# A helical minibinder against a bacterial peroxiredoxin

The starting design is a 75-residue minibinder with two helices, set against a thioredoxin-dependent peroxiredoxin from Gammaproteobacteria. All structures and effects here come from a prediction model, so real binding may differ.

Target sequence: MRFIFTLMLSLSSLSLFADEWVGALAPNFSLKDQTGKIHQLQDYQGQWLVVYFYPKDKTPGCTTEAKNFRDSLAEFSKLHTKIVGVSIDSVESHKEFSQMHDLNFPILADDEKKMSTNYKTLMSLGPLSFSKRESFVIDPMGNIVKHYPDVNAESHFQQILNDLPALQKL

Starting design: DDEKMEKLLRKLRFLLAQEEELEETFERRASSKDKREVKRLRKVFSPSHDYLEEKIAYVESKLIFMLEKRERKKQ

Predicted starting complex, target first:
Amino acid sequence: MRFIFTLMLSLSSLSLFADEWVGALAPNFSLKDQTGKIHQLQDYQGQWLVVYFYPKDKTPGCTTEAKNFRDSLAEFSKLHTKIVGVSIDSVESHKEFSQMHDLNFPILADDEKKMSTNYKTLMSLGPLSFSKRESFVIDPMGNIVKHYPDVNAESHFQQILNDLPALQKL
Amino acid sequence: DDEKMEKLLRKLRFLLAQEEELEETFERRASSKDKREVKRLRKVFSPSHDYLEEKIAYVESKLIFMLEKRERKKQ
């Protein structure tokens, strides 16, 4: 009885530490960026990719996060890593947002909510929907190696930069 | 919290209606003018439009914050 009880507790502890995303293939996407260019997951094969979801263009937190990624692109490039932002806003909204802040990386228009649904980032309040502020690191083979389920908009770029070297040695 | 969210949704709807009216007024006044006159007219409208955009973004950020808090409680 004690041996079985101890083994059951050990198995429960292991399952509590497993992230459901880590080791899975990233869900596909095919979405336009702010210039109307289509981006697909397969376009990033052979490169590291950060996909960061954010709730809404032009809001303060989302603006801070986008500017931080903009200002850090050279550091991500040194780590062979591309940055892609995603929200449910339209291509036209992304065009305005990127022009307003000189955003120099793609932001994808998930206006049909398909990518946010597949990545389980969609949240709703009556008729309103937003993408949660979550991020995924995808390796050159298309596998998710890190999931950030609750991010701080001001520091998230640095959090990823700190994590990337170790993730890239896996 | 539901009552606060409803007040914010009503405020958002009101601000979006004001923005739509302002944009329609601009388009109507600009429709018969040359590029130089449109640019001058845009400078006249920009402060009011920028103010509305700022207020809309503020209300949206409050709604997002409350919704994110609700989503964390579901975990």
């Amino acid at each position: 009885m004690r041996f079985i009880f101890t083994l059951m507790l050990s198995l429960s502890s292991l399952s509590l530490f497993a992230d459901e995303w880590v080791g899975a293939l990233a869900p596909n996407f095919s979405l336009k960026d702010q210039t109307g260019k289509i981006h697909q997951l397969q376009d990033y094969q052979g490169q590291w990719l950060v996909v960061y979801f954010y709730p809404k263009d032009k809001t303060p937190g989302c603006t801070t996060e986008a500017k931080n990624f903009r200002d850090s692109l050279a550091e991500f490039s040194k780590l062979h890593t591309k940055i892609v932002g995603v929200s449910i806003d339209s291509v036209e909204s992304h065009k305005e947002f990127s022009q307003m802040h000189d955003l120099n990386f793609p932001i994808l228009a998930d206006d049909e909510k398909k990518m946010s649904t597949n990545y389980k980032t969609l949240m709703s309040l009556g008729p309103l929907s937003f993408s949660k502020r979550e991020s995924f690191v995808i390796d050159p083979m298309g596998n998710i190696v890190k999931h950030y389920p609750d991010v701080n908009a001001e520091s998230h770029f640095q959090q990823i930069l700190n994590d990337l070297p170790a993730l890239q040695k896996l | 919290d539901d009552e606060k969210m409803e007040k914010l949704l009503r405020k958002l709807r009101f601000l979006l209606a004001q923005e739509e009216e302002l944009e329609e007024t601009f388009e109507r006044r600009a429709s018969s003018k040359d590029k130089r006159e449109v640019k001058r007219l845009r400078k006249v409208f920009s402060p009011s439009h920028d103010y509305l955009e700022e207020k809309i973004a503020y209300v949206e950020s409050k709604l997002i914050f409350m919704l994110e808090k609700r989503e964390r409680k579901k975990q």

On binder helix 1, M5 rests against target L125, while L9 and L12 meet target L128. On helix 2, I64 lies against target P55 and F130, L67 against target M123, L125 and F130, and E68 against target M123. Salt bridges flank this hydrophobic patch, joining binder E53, E60, E71 and R72 to target K58, K56, K132 and D150, respectively.

Every mutation is in the binder. Each mutant is made from, and compared with, the working design, meaning the best one so far.

## The flanks of the patch

Binder A57, on helix 2, grazes target K58 and T59. Which direction does predicted binding move with A57G?

Result: Downward. The mutant cannot be placed reliably on the target. Glycine's flexibility probably destabilizes the helix, and A57 stays.

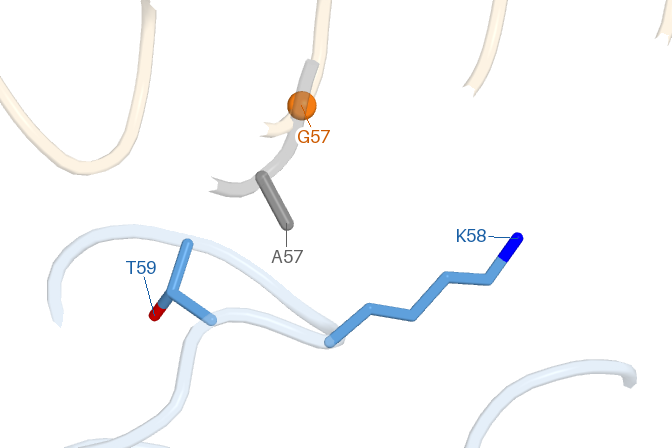
A57G near target K58 and T59, with the old side chain in gray, the new in orange and target residues in blue. Each close-up shows one of several predicted models, with close polar atoms joined by dashes; the text follows the consensus of the predictions, so the two can differ.

Binder R72, late in helix 2, forms a salt bridge with target D150. Is R72S worth pursuing?

Result: No, it is predicted to bind worse, and its placement is uncertain. Short, uncharged serine cannot make that bridge, which may explain the loss.

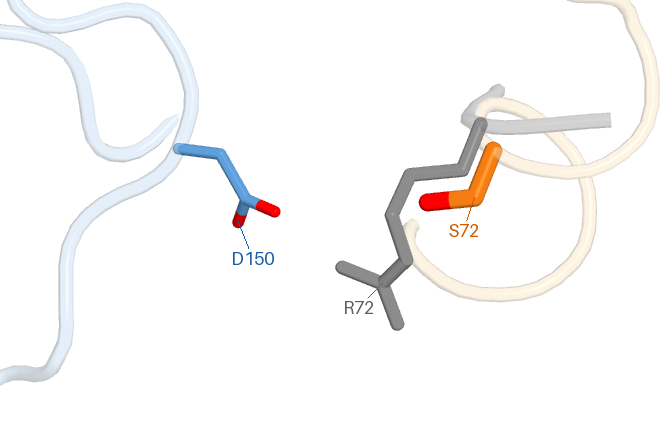
R72S beside target D150.

## Along the hydrophobic strands

Binder L63, on helix 2, only brushes target L125 and L128. Is L63Q a help, a hindrance or neither?

Result: A major hindrance in the prediction, with no dependable bound arrangement. So light a contact hardly explains this. Leucine may support the binder's own core, or polar glutamine may sit poorly beside the target's leucines.

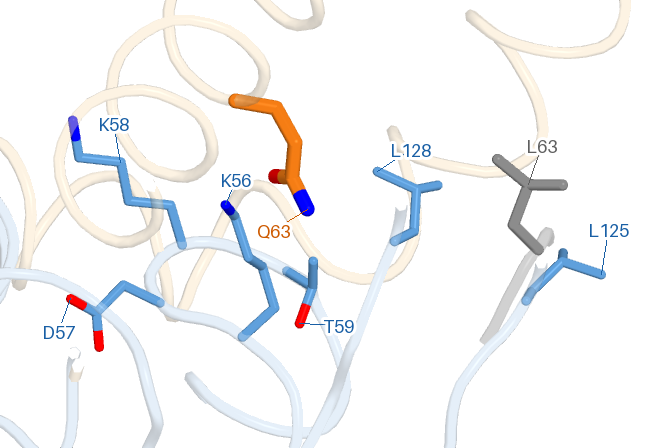
L63Q overlaid on the earlier pose, with target K56, D57, K58, T59, L125 and L128.

Binder L9 and L12 lean on target L128, with L63 close by. Do L9P, L12Q and L63S together help or harm binding?

Result: They harm predicted binding greatly, and the model finds no convincing fit. Proline can break a helix, and the polar replacements remove hydrophobic surface, but their separate effects are unknown.

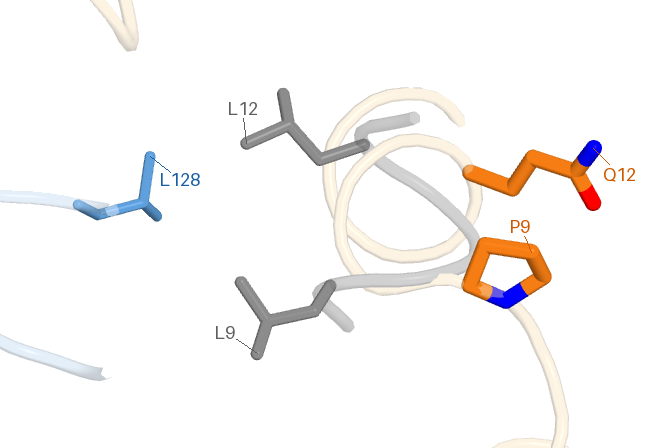
L12Q and L9P overlaid on the earlier pose, near target L128.

Binder I64 sits against target P55 and F130, while binder L9 and L12 cover target L128. Where does binding go with L9S, L12M and I64Y?

Result: Sharply downward, as modelled, with no trustworthy placement. Bulky tyrosine might crowd its site and serine might leave the patch exposed, though none of the mutations is tested alone.

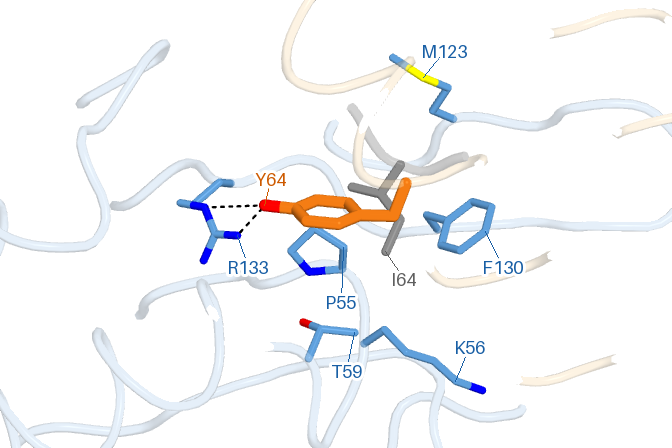
I64Y among target P55, K56, T59, M123, F130 and R133.

## Around target K132 and K56

Binder E71, on helix 2, contacts target M123 and forms a salt bridge with target K132. Is E71M worth pursuing?

Result: Yes, it is predicted to bind far better and becomes the working design. M71 itself makes no lasting target contact, but the binder shifts. Binder L9 and L12 gain target P127, and binder E60 gains target L128. Meanwhile binder M5, L9 and L67 lose target L125, L128 and M123, respectively.

Removing the bridge may free the binder to settle more favorably, although the contacts do not establish why.

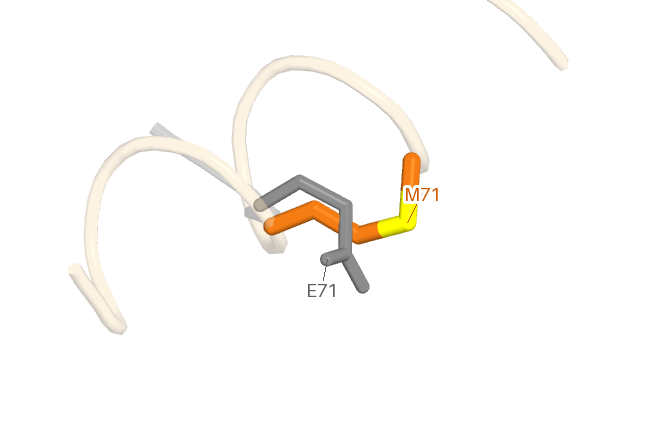
E71M, with the old binder overlaid on the new pose and no target residue near enough to draw.

Binder I64 now nestles against target P55, K56 and F130. What is the verdict on I64V: help, hindrance or neither?

Result: A hindrance to predicted binding. Valine keeps target P55 and F130 but loses K56. Being one carbon smaller, it probably underfills the site, and I64 stays.

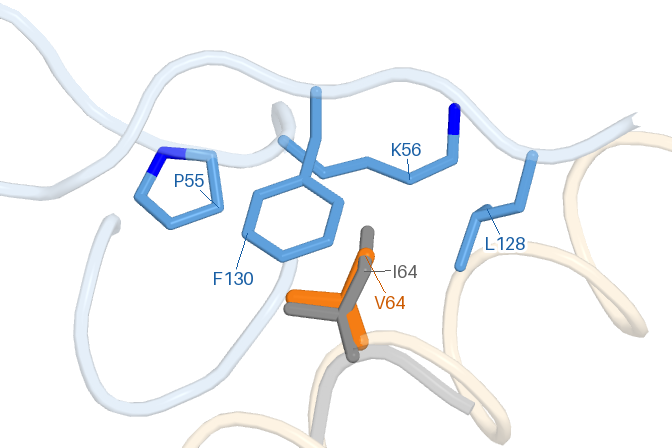
I64V with target P55, K56, L128 and F130.

Binder A57 now makes only glancing contact with target K56. Does A57D help or harm?

Result: It helps, according to the model, and joins E71M in the working design. Binder D57 lies against target K56 and forms a salt bridge with it. The added negative charge likely complements a lysine already paired with binder E60.

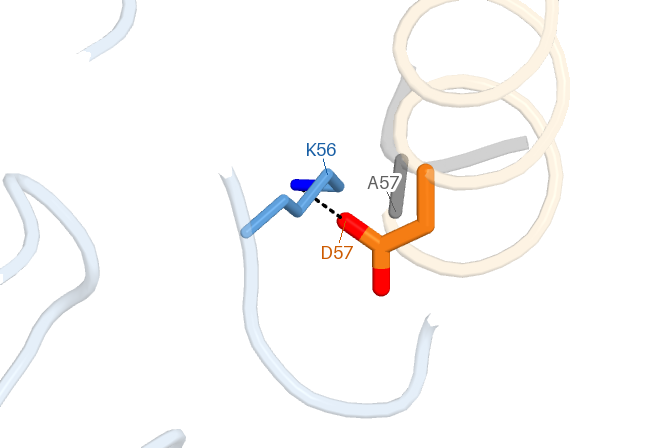
A57D beside target K56.

## The center of the interface

Binder L9 contacts target L125 and P127, binder L63 meets target L128, and binder L67 meets target L125 and F130. Which way does binding move with L9I, L63A and L67F?

Result: Nowhere much; predicted binding stays about level, and the mutations are not kept. I9 retains the same partners, while A63 only skims target L128. F67 adds target M123 and K132, and binder M5 regains target L125. The larger ring may offset what alanine gives up.

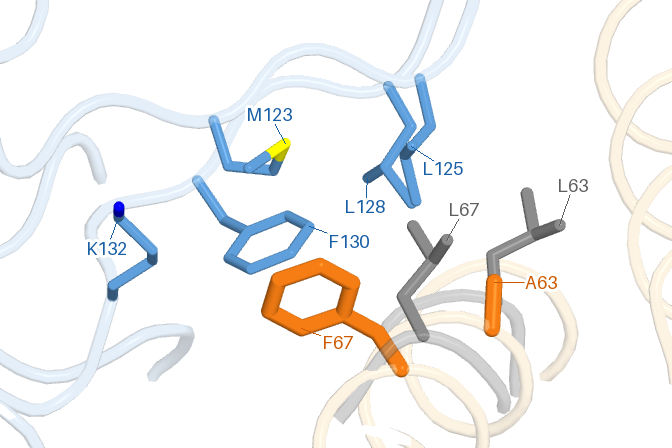
L67F and L63A with target M123, L125, L128, F130 and K132.

Binder L12 touches target P127 and L128. Binder E60 bridges to target K56 and also touches L128, while binder L67 covers target L125 and F130. Is a mutant with L12M, E60D and L67E worth pursuing?

Result: No, it is expected to bind far worse, and its position is unresolved. Glutamate at 67 would bring a charge against hydrophobic residues, and the shorter acid at 60 may reach its lysine poorly. Any of the three mutations could contribute.

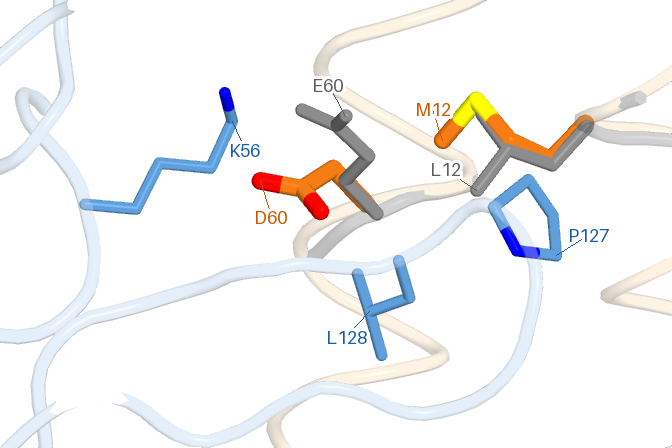
E60D and L12M overlaid on the earlier pose, with target K56, P127 and L128.

## Helix 1 beyond the contact patch

Binder E21, on helix 1, has no persistent partner on the target. Is the charge reversal E21K a help, a hindrance or neither?

Result: Neither, really, in the prediction. K21 also finds no partner, so its charge presumably matters little. The working design keeps E21.

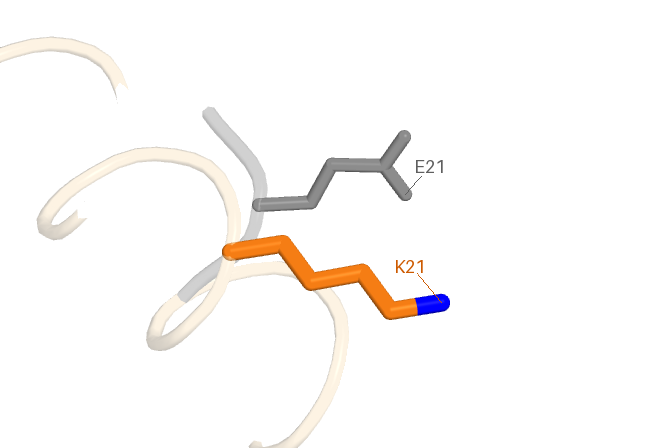
E21K, with no target residue close enough to show.

Binder F14, on the same helix, also makes no regular target contact. Does F14P help or harm?

Result: Neither; computed binding is about the same, and F14 stays. P14 makes no lasting contact either. Proline usually disturbs helices, so this does not show that the real fold would tolerate it.

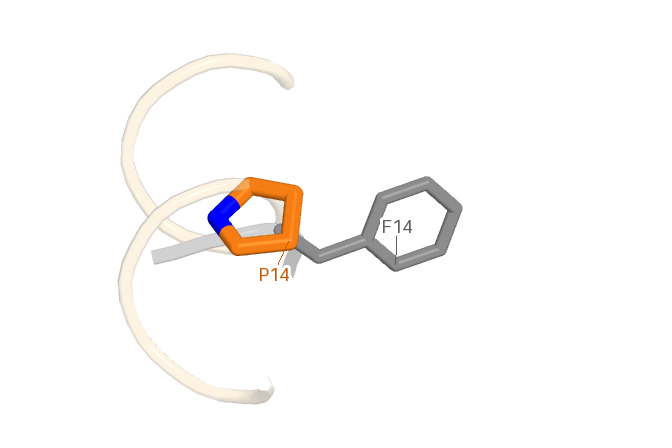
F14P, with no target residue within drawing range.

## Facing target L125 to F130

Binder L67 lies against target L125 and F130, whereas E3 on helix 1 and V44 on helix 2 lack stable target contacts. Which direction does binding move with E3A, V44R and L67I?

Result: Upward, as predicted, and all three enter the working design. I67 keeps target F130 but loses L125, while A3 and R44 gain no partners. These contacts do not explain the improvement. Isoleucine's shape, the more positive overall charge or better helix formation could each play a part.

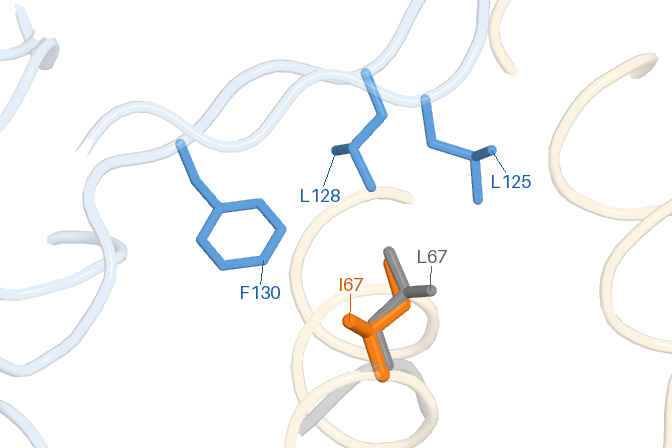
L67I with target L125, L128 and F130.

Binder L9 meets target L125 and P127, binder R13 meets target P127, and binder I64 meets target P55, K56 and F130. Is the combination of L9E, R13V and I64L worth pursuing?

Result: No, its predicted binding is far worse. E9 loses target L125, though it and V13 still touch P127. L64 adds target L128, binder L63 loses that residue, and binder I67 gains target L125. Charge beside the hydrophobic patch is a plausible cause, but the other mutations may share responsibility.

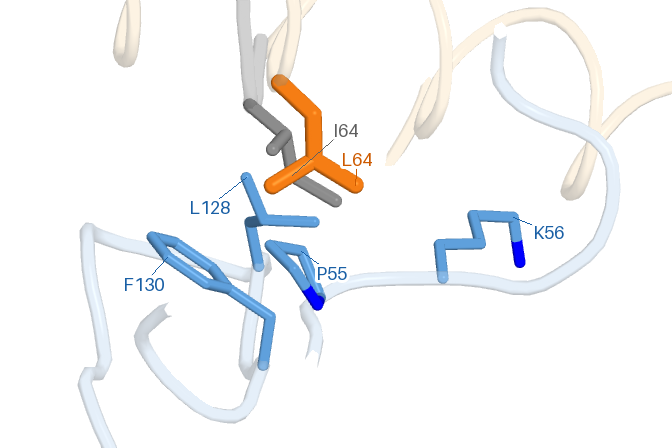
I64L with target P55, K56, L128 and F130.

Binder L12 spans target P127 and L128. What is the verdict on L12V?

Result: A hindrance to modelled binding, so L12 stays. Valine holds target P127 but loses L128, probably because it is too short to reach both.

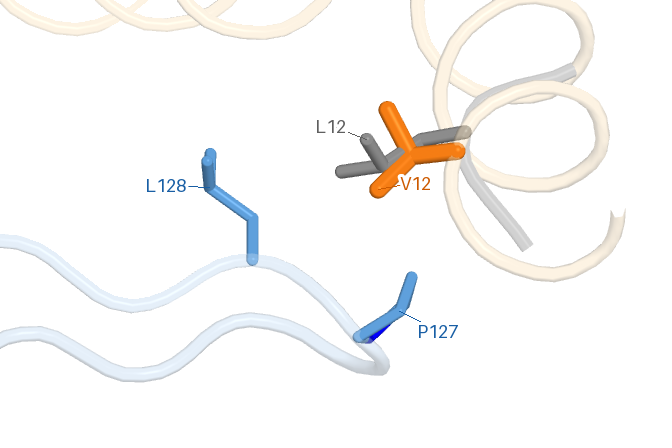
L12V beside target P127 and L128.

## What this surface wants

The best design carries E3A, V44R, A57D, L67I and E71M. It is predicted to bind far better than the start, with a confidently modelled interface.

Final design: DDAKMEKLLRKLRFLLAQEEELEETFERRASSKDKREVKRLRKRFSPSHDYLEEKIDYVESKLIFMIEKRMRKKQ

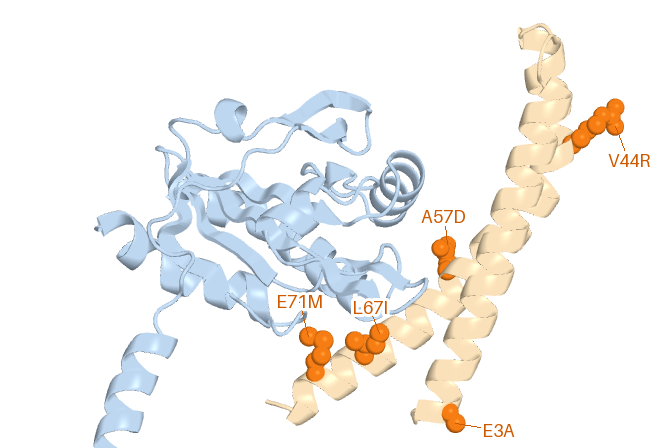
The final complex, with the target in pale blue, the binder in pale orange and side chains that differ from the start as orange spheres.

The predictions favor a hydrophobic center. Binder L9, L12 and L63 together cover target L125, P127 and L128, with binder R13 also against P127. Binder I64 fits against target P55, K56 and F130, and binder I67 joins it at F130. Reach appears to matter, since valine does worse at both 12 and 64.

At the edges, the predictions favor acidic side chains at binder 57 and 60 around target K56, arginine over serine at binder 72, and methionine over glutamate at binder 71. In the final model, binder E68 forms a salt bridge with target R133, binder R72 hydrogen-bonds to the backbone of target V151, and binder Q75 hydrogen-bonds to target D150.

The predictions disfavor glycine at binder 57 and glutamine at 63. They also suggest avoiding polar or charged side chains at binder 9, 12 and 67, although that evidence comes only from combined mutations.